The target was a DNA endonuclease, with this sequence: MKEHWRDIKDYEGLYQVSDLGRVKRCKGSYSRSERILKPQFNNHGYLRVHLYKNNKPTHIRVHRLVAEAFIPNLENKPEVNHLDEDKTNNMVPNLEWCTRNENVNHGTRNKRISKKLKVISKGTKIKAIDIANGEWNEYCSIRECARQLELDSSNIRKCLNGERRHTGGYMFEYLE

The starting minibinder had this sequence: NMITKDQFFELLDLAEEPENFPQVIDFLEKEAGVAPEYIEKLKGMTSSDDFMDFMESLAETGALQVEQ

Predicted complex (target, then binder):
Amino acid sequence: MKEHWRDIKDYEGLYQVSDLGRVKRCKGSYSRSERILKPQFNNHGYLRVHLYKNNKPTHIRVHRLVAEAFIPNLENKPEVNHLDEDKTNNMVPNLEWCTRNENVNHGTRNKRISKKLKVISKGTKIKAIDIANGEWNEYCSIRECARQLELDSSNIRKCLNGERRHTGGYMFEYLE
Amino acid sequence: NMITKDQFFELLDLAEEPENFPQVIDFLEKEAGVAPEYIEKLKGMTSSDDFMDFMESLAETGALQVEQ
Repeated sequence: MKEHWRDIKDYEGLYQVSDLGRVKRCKGSYSRSERILKPQFNNHGYLRVHLYKNNKPTHIRVHRLVAEAFIPNLENKPEVNHLDEDKTNNMVPNLEWCTRNENVNHGTRNKRISKKLKVISKGTKIKAIDIANGEWNEYCSIRECARQLELDSSNIRKCLNGERRHTGGYMFEYLE
Repeated sequence: NMITKDQFFELLDLAEEPENFPQVIDFLEKEAGVAPEYIEKLKGMTSSDDFMDFMESLAETGALQVEQ
């Protein structure tokens, strides 16, 4: 995935932010090269950077810089939320604009468990290999694989875990 | 109090390592004539990125005067 860089508002020509959550100091008359900044944690576990303009630092949270640069905020929502609950994951797909109420509710145990299972399911891409001919298909999740092949998800998981060689005429492997 | 661009980049090279901050600060104060308020801010820094970015900002505004 190619990294895309955009100017930070009010720091055009000085700093840019990427859709992967990196911040850089741009090359200028008084620098030999651009520099990727090393962000620091604040007291609440958010990553922040110091941006210098007119000899003054501004302390800005990286996830806000990313969201402001890449994610439209048509409803003018005040906060930015990490969908996977990892405050260090500032990639655009993991960020959303939200209200304070949505942010609090997103952090509820039941909602976090449900979203975590969806993320695991999305990240658990597998292939089902027909044992008779070696042909295979990819599936975006174990559940979807089970639904399309009309197999039991627990038996597919047993195959992936090594507890079982095959089920329903298929072998299974994780994809990266 | 004006320094050459070569001197400025040499100071930036030194500032890549925080152990060299005192040497850089001393030069900026005594040889380059950087105002005391900026010297005090530099003394409080522990990050090479912050230190170098601030030096570049000082040069951009003319608070640190650098020949072309």

All structures and outcomes were computed rather than measured, with each effect judged by comparing predicted interfaces.

The first design put glutamine in place of the binder's Asp53, in helix 4. The aspartate had hydrogen-bonded to the target's Tyr15, rested against Tyr52, and formed salt bridges with Arg25 and Arg35. This variant probably bound the target better, by the prediction, and became the working design. Glutamine gave up the salt bridges but kept both tyrosine contacts and added a hydrogen bond to the backbone of the target's His50. Its longer, neutral side chain may have suited this partly enclosed spot.

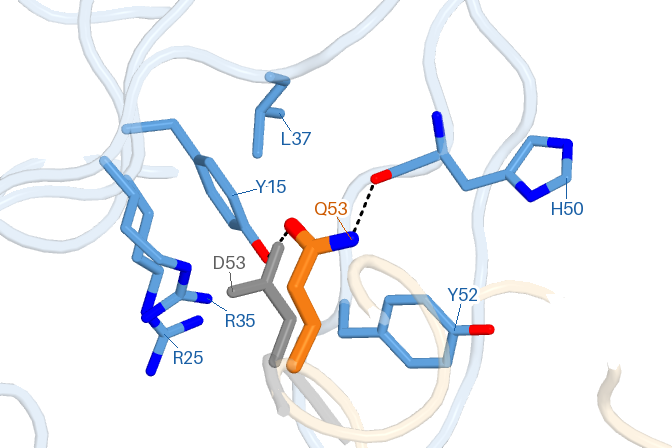
Glutamine (orange, new) in place of Asp53 (gray, old), with target residues Tyr15, Arg25, Arg35, His50 and Tyr52 in blue. Only one of the repeated predictions is pictured each time, with dashes for its possible hydrogen bonds; a bond that most other predictions lack is treated as absent in the text.

Next came isoleucine in place of the binder's Ala59, which lay against the target's Tyr30 from helix 4. This variant was predicted to bind far less tightly than the working design. It had no reliable docked structure, so its contacts were unknown, but a branched side chain may have crowded the tyrosine.

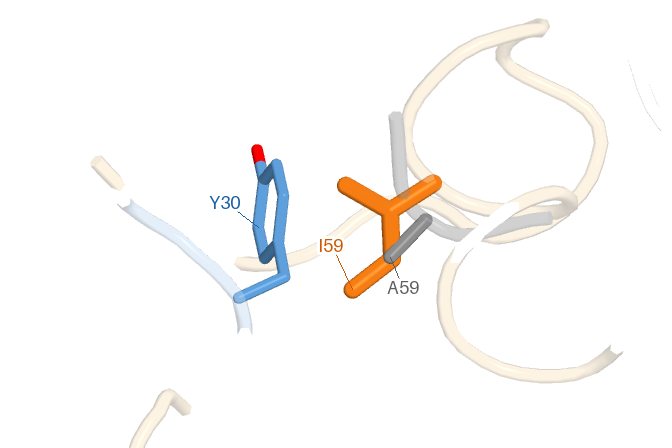
Isoleucine in place of Ala59, overlaid on the earlier pose with the target's Tyr30.

Another design had serine in place of Asp50 and isoleucine in place of Phe54, both in the binder's helix 4. The aspartate had hydrogen-bonded to the target's His50 and touched Tyr52, while the phenylalanine had met Tyr52 and Asn55. Following these substitutions, the target was expected to be bound much worse. Serine kept only the hydrogen bond, and isoleucine only the Tyr52 contact. Smaller side chains probably covered this strand less well, though their effects could not be separated.

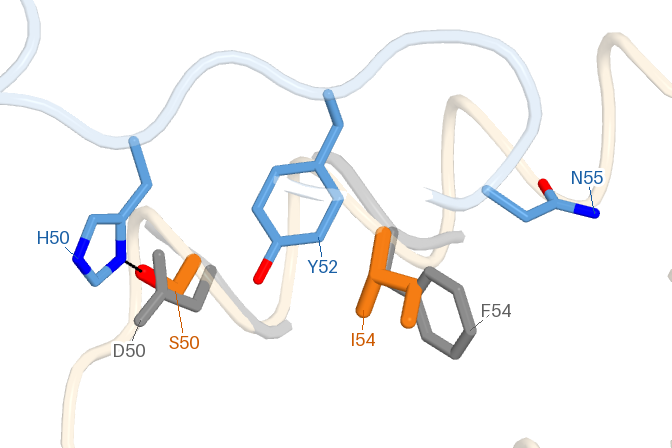
Serine in place of Asp50 and isoleucine in place of Phe54, with the target's His50, Tyr52 and Asn55.

Then came tyrosine in place of Val66, a binder loop residue that touched the target's Tyr30. Once it was introduced, the design became a much weaker binder in the prediction. No trustworthy pose emerged, perhaps because a second ring could not fit where the compact valine had.

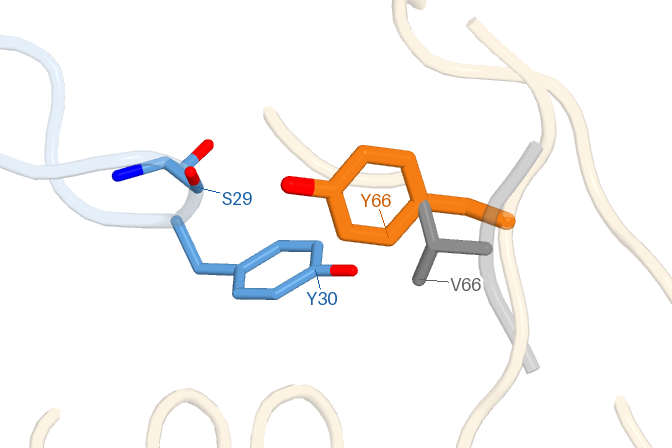
Tyrosine in place of Val66, overlaid on the earlier pose with the target's Ser29 and Tyr30.

Back in helix 4, aspartate was tried in place of the binder's Glu56, which formed salt bridges with the target's Arg25 and Arg35 and a hydrogen bond with Ser31. The aspartate variant was computed to bind far worse, and its placement was uncertain. The charge was unchanged, so reach was the likely issue: aspartate is one carbon shorter.

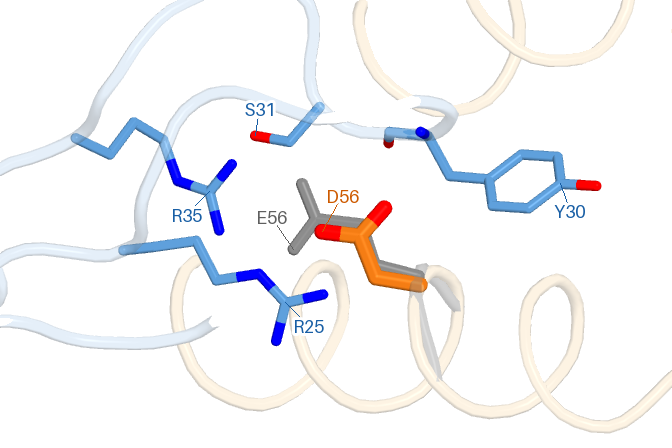
Aspartate in place of Glu56, overlaid on the earlier pose with the target's Arg25, Tyr30, Ser31 and Arg35.

The next design carried lysine in place of Met45, which leaned on the target's Tyr52 from a binder loop. Its predicted binding was far less tight than the working design's, with no dependable pose. Lysine has a similar length, but its charged tip may have been costly to tuck against the ring.

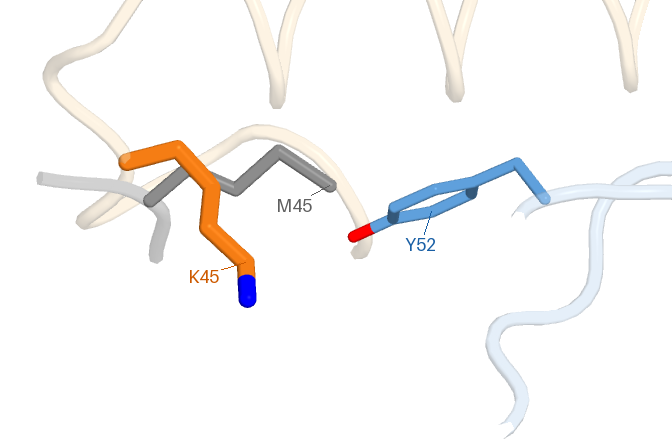
Lysine in place of Met45, overlaid on the earlier pose with the target's Tyr52.

Tryptophan in place of the binder's Phe9, in helix 1, came together with methionine in place of Ala59. Both original residues had touched the target's Tyr30, and the phenylalanine had also met Arg32. After these substitutions, the target was predicted to be bound much worse, and the complex could not be modelled with confidence. Either larger residue might have caused crowding, as suspected for isoleucine at binder position 59.

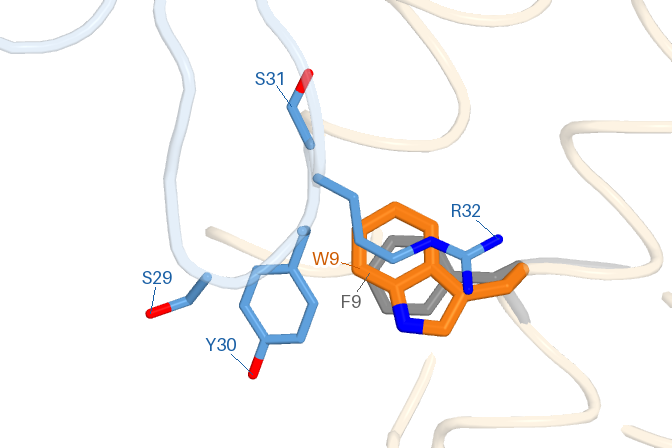
Tryptophan in place of Phe9, overlaid on the earlier pose with the target's Ser29, Tyr30, Ser31 and Arg32.

In the binder's helix 1, proline in place of Lys5 was paired with phenylalanine in place of Leu12. The lysine had hydrogen-bonded to the backbone of the target's Ser29 and touched Tyr30, which the leucine only grazed. With both introduced, the modelled binder became far weaker and lacked a convincing pose. Proline cannot donate a hydrogen bond and can distort a helix, although the added ring might also have interfered.

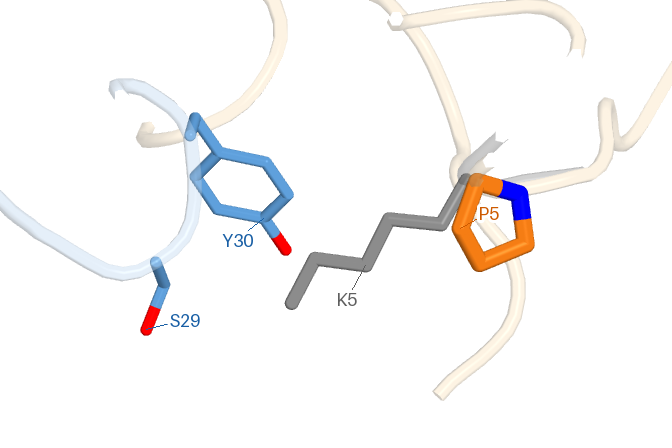
Proline in place of Lys5, overlaid on the earlier pose with the target's Ser29 and Tyr30.

Then methionine was tried in place of the binder's Glu60, in helix 4, which formed a salt bridge with the target's Arg25 and touched Tyr30. The methionine variant was predicted to bind better and became the working design. It lost the salt bridge but lay against both Tyr30 and Leu14 of the target. A flexible nonpolar chain probably suited that hydrophobic patch better than a charge did.

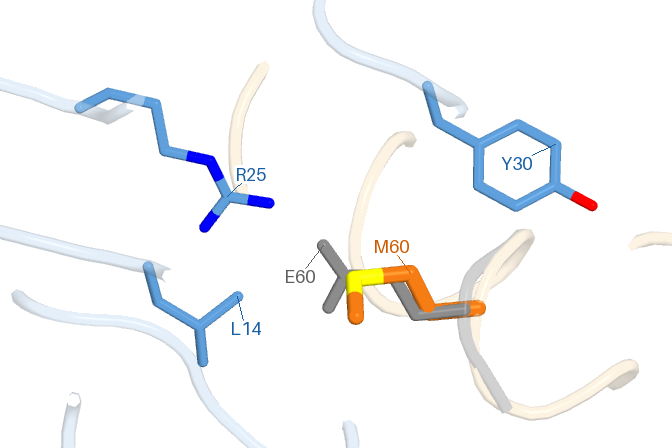
Methionine in place of Glu60, with the target's Leu14, Arg25 and Tyr30.

Next was leucine in place of Phe8, which met the target's Tyr30 from the binder's helix 1. This variant was expected to bind much less tightly than the working design, and it yielded no reliable pose. Hydrophobicity alone seemed insufficient, and the ring's broad, flat face may have mattered.

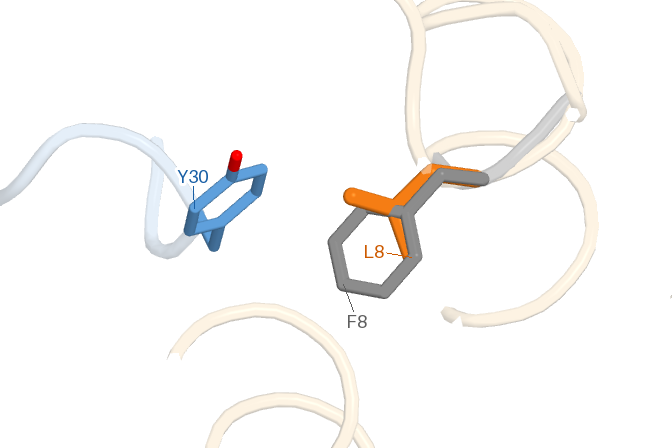
Leucine in place of Phe8, overlaid on the earlier pose with the target's Tyr30.

Another design had glycine in place of the binder's Ser57, in helix 4, and isoleucine in place of Val66. The serine had hydrogen-bonded to both backbone and side chain of the target's Asn55, and the valine had touched Tyr30. Following this pair, the target was computed to be bound far worse. Isoleucine still met Tyr30, but glycine hardly reached Asn55, and the binder's Lys5 and Tyr38 also lost contacts. The missing hydrogen bonds and glycine's poor helix-forming tendency were plausible causes, though extra bulk from isoleucine could have contributed.

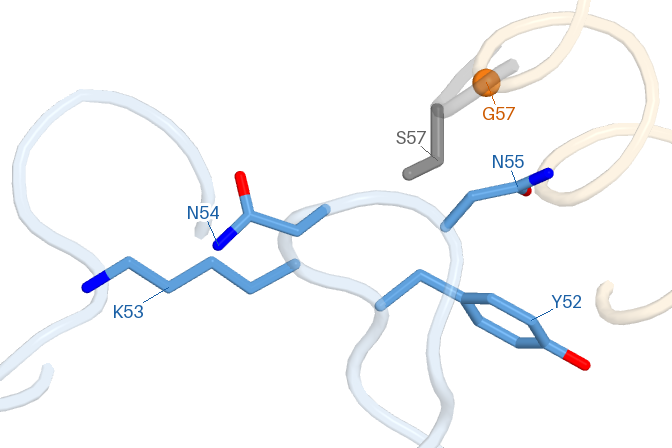
Glycine in place of Ser57, with the target's Tyr52, Lys53, Asn54 and Asn55.

Aspartate in place of the binder's Glu56 then came up again, now alongside Met60. The glutamate still linked the target's Arg25, Arg35 and Ser31. Once it was shortened, the design became a much weaker binder by prediction. Again there was no dependable pose, consistent with a need for glutamate's reach.

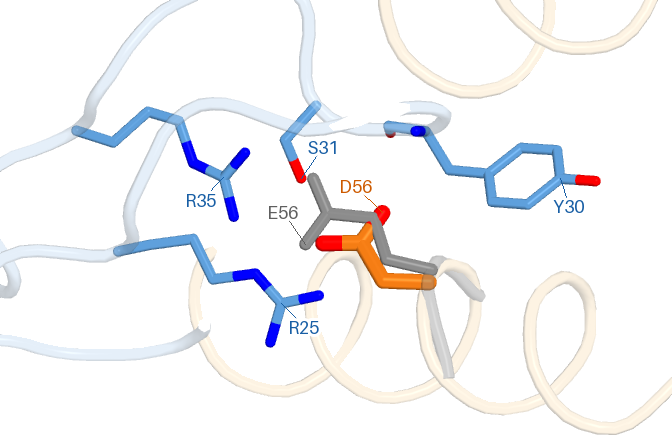
Aspartate in place of Glu56, overlaid on the preceding pose with the target's Arg25, Tyr30, Ser31 and Arg35.

In the binder's helix 3, methionine was tried in place of Lys41, which only brushed the target's Asn55. This variant was modelled to bind better and was carried forward as the working design. Methionine lightly touched the target's Asn55 and Pro57, and the binder's distant Gln68 gained a hydrogen bond to the target's Tyr30. Removing a positive charge near a basic target may have helped, but such faint local contacts explained little.

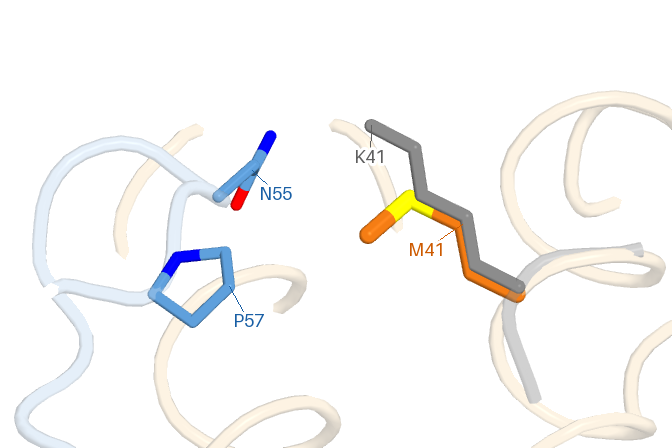
Methionine in place of Lys41, with the target's Asn55 and Pro57.

Tyrosine in place of the binder's Phe9 was then combined with serine in place of Leu58, in helix 4. The phenylalanine had touched the target's Tyr30 and Arg32, while the leucine had rested on Asn55 and hydrogen-bonded to it through its backbone. The pair was predicted to bind far less tightly than the working design. Yet each gained a hydrogen bond, tyrosine to the backbone of the target's Ser29 and serine to Asn55. Losing leucine's nonpolar bulk may have outweighed both, although neither substitution was tested alone.

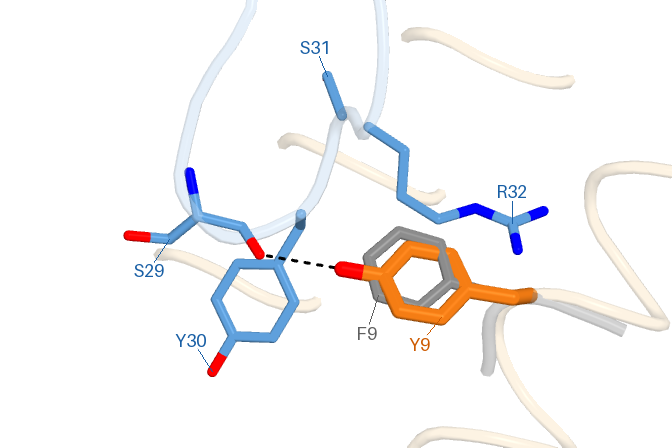
Tyrosine in place of Phe9, with the target's Ser29, Tyr30, Ser31 and Arg32.

Next came asparagine in place of the binder's Lys5, with valine in place of Asp50. The lysine had contacted the target's Ser29 and Tyr30, and the aspartate now hydrogen-bonded to both His50 and Tyr52. After these substitutions, the target was expected to be bound much worse, with no credible pose. Asparagine may have been too short, and valine's side chain cannot form hydrogen bonds, so either could have been responsible.

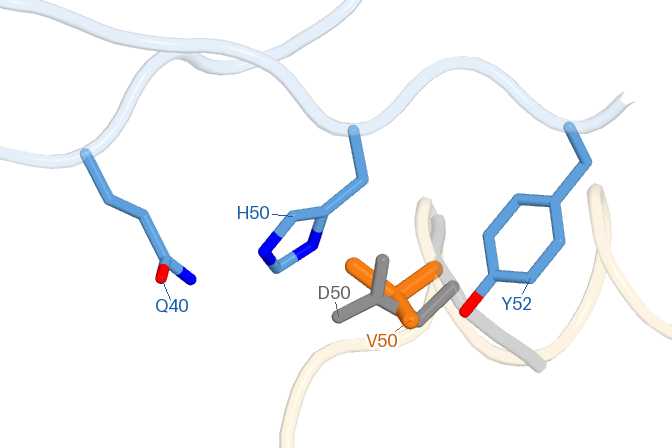
Valine in place of Asp50, overlaid on the earlier pose with the target's Gln40, His50 and Tyr52.

Another design put phenylalanine in place of the binder's Asp50 and tyrosine in place of Phe54. The originals had together engaged the target's His50, Tyr52 and Asn55. With these introduced, the binder became far weaker in the calculation. Tyrosine kept the old ring's contacts, but Phe50 lay against the target's Gln40 and His50 without hydrogen bonds, and the binder's Met45, Asp49 and Gln53 each lost a contact. Every design that replaced Asp50 had fared poorly, suggesting that its carboxylate mattered, though each carried a second substitution.

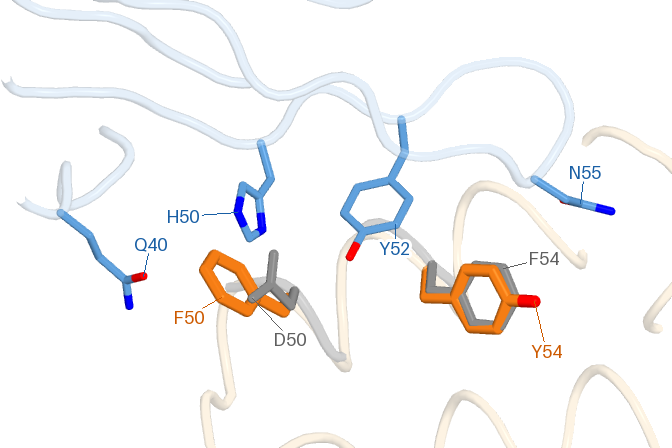
Phenylalanine in place of Asp50 and tyrosine in place of Phe54, with the target's Gln40, His50, Tyr52 and Asn55.

Then came arginine in place of the binder's Glu10, in helix 1, and aspartate in place of Gln53. The glutamate had no lasting target contact, while the glutamine had engaged the target's Tyr15, Tyr52 and the His50 backbone. This variant was predicted to bind better and became the working design. Arg10 made no lasting contact either. Asp53 recovered its salt bridges with the target's Arg25 and Arg35, and the binder's Asp49 gained one with Arg35. With Glu60 gone, an acid here may have become more useful. Glutamine had been favored earlier, however, and an indirect effect of Arg10 could not be excluded.

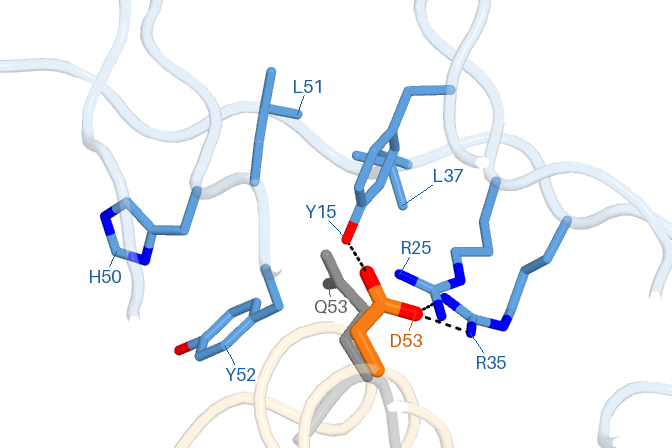
Aspartate in place of Gln53, with the target's Tyr15, Arg25, Arg35, His50 and Tyr52.

Isoleucine in place of the binder's Met52, in helix 4, was paired with glutamine in place of Asp53. The methionine had lain along the target's Arg35, and the aspartate had engaged both arginines, Tyr15 and Tyr52. This variant was expected to bind about as tightly as the working design, which stayed unchanged. Isoleucine scarcely touched Arg35, while glutamine traded the salt bridges for contact with the target's Leu37 and a hydrogen bond to the His50 backbone. On Arg35, the binder's Glu16 gained a salt bridge as Glu56 lost one. Gains and losses seemed to cancel.

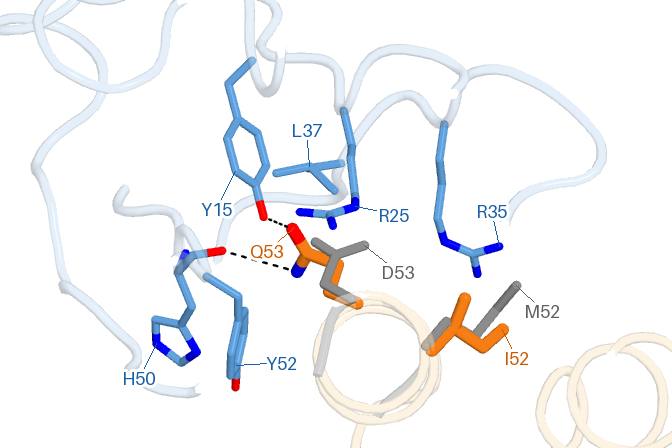
Glutamine in place of Asp53 and isoleucine in place of Met52, with the target's Tyr15, Arg25, Arg35, Leu37, His50 and Tyr52.

The best design overall therefore carried Arg10, Met41 and Met60, with position 53 back to aspartate. It had a confidently modelled interface and was predicted to bind far better than the starting design.

Its sequence was: NMITKDQFFRLLDLAEEPENFPQVIDFLEKEAGVAPEYIEMLKGMTSSDDFMDFMESLAMTGALQVEQ

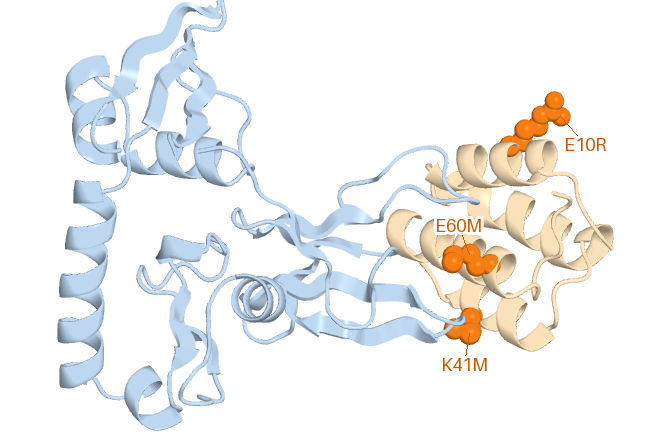
The whole final complex, with the target in pale blue, the binder in pale orange and side chains that differ from the start as orange spheres.

What did the predictions favor against this target? Around the target's Tyr30, they favored a snug nonpolar cradle: rings at binder positions 8 and 9, a small alanine at 59, a compact valine at 66, and methionine at 60 reaching to the target's Leu14. The binder's Lys5 tied this cradle to the target's Ser29 backbone. Facing the target's Arg25 and Arg35, they favored a full-length glutamate at binder position 56, with aspartate or glutamine at 53 depending on context.

Along the target's His50, Tyr52 and Asn55, the favored binder offered hydrogen bonds from Asp50, Ser57 and Thr61, nonpolar cover from Met45, Phe54 and Leu58, and methionine at the edge at 41. Several of these preferences rested on paired substitutions, and Thr61 was never varied. The predictions argued against crowding the target's Tyr30, shortening the binder's Glu56, putting lysine against the target's Tyr52, or assuming that an extra hydrogen bond would repay lost packing.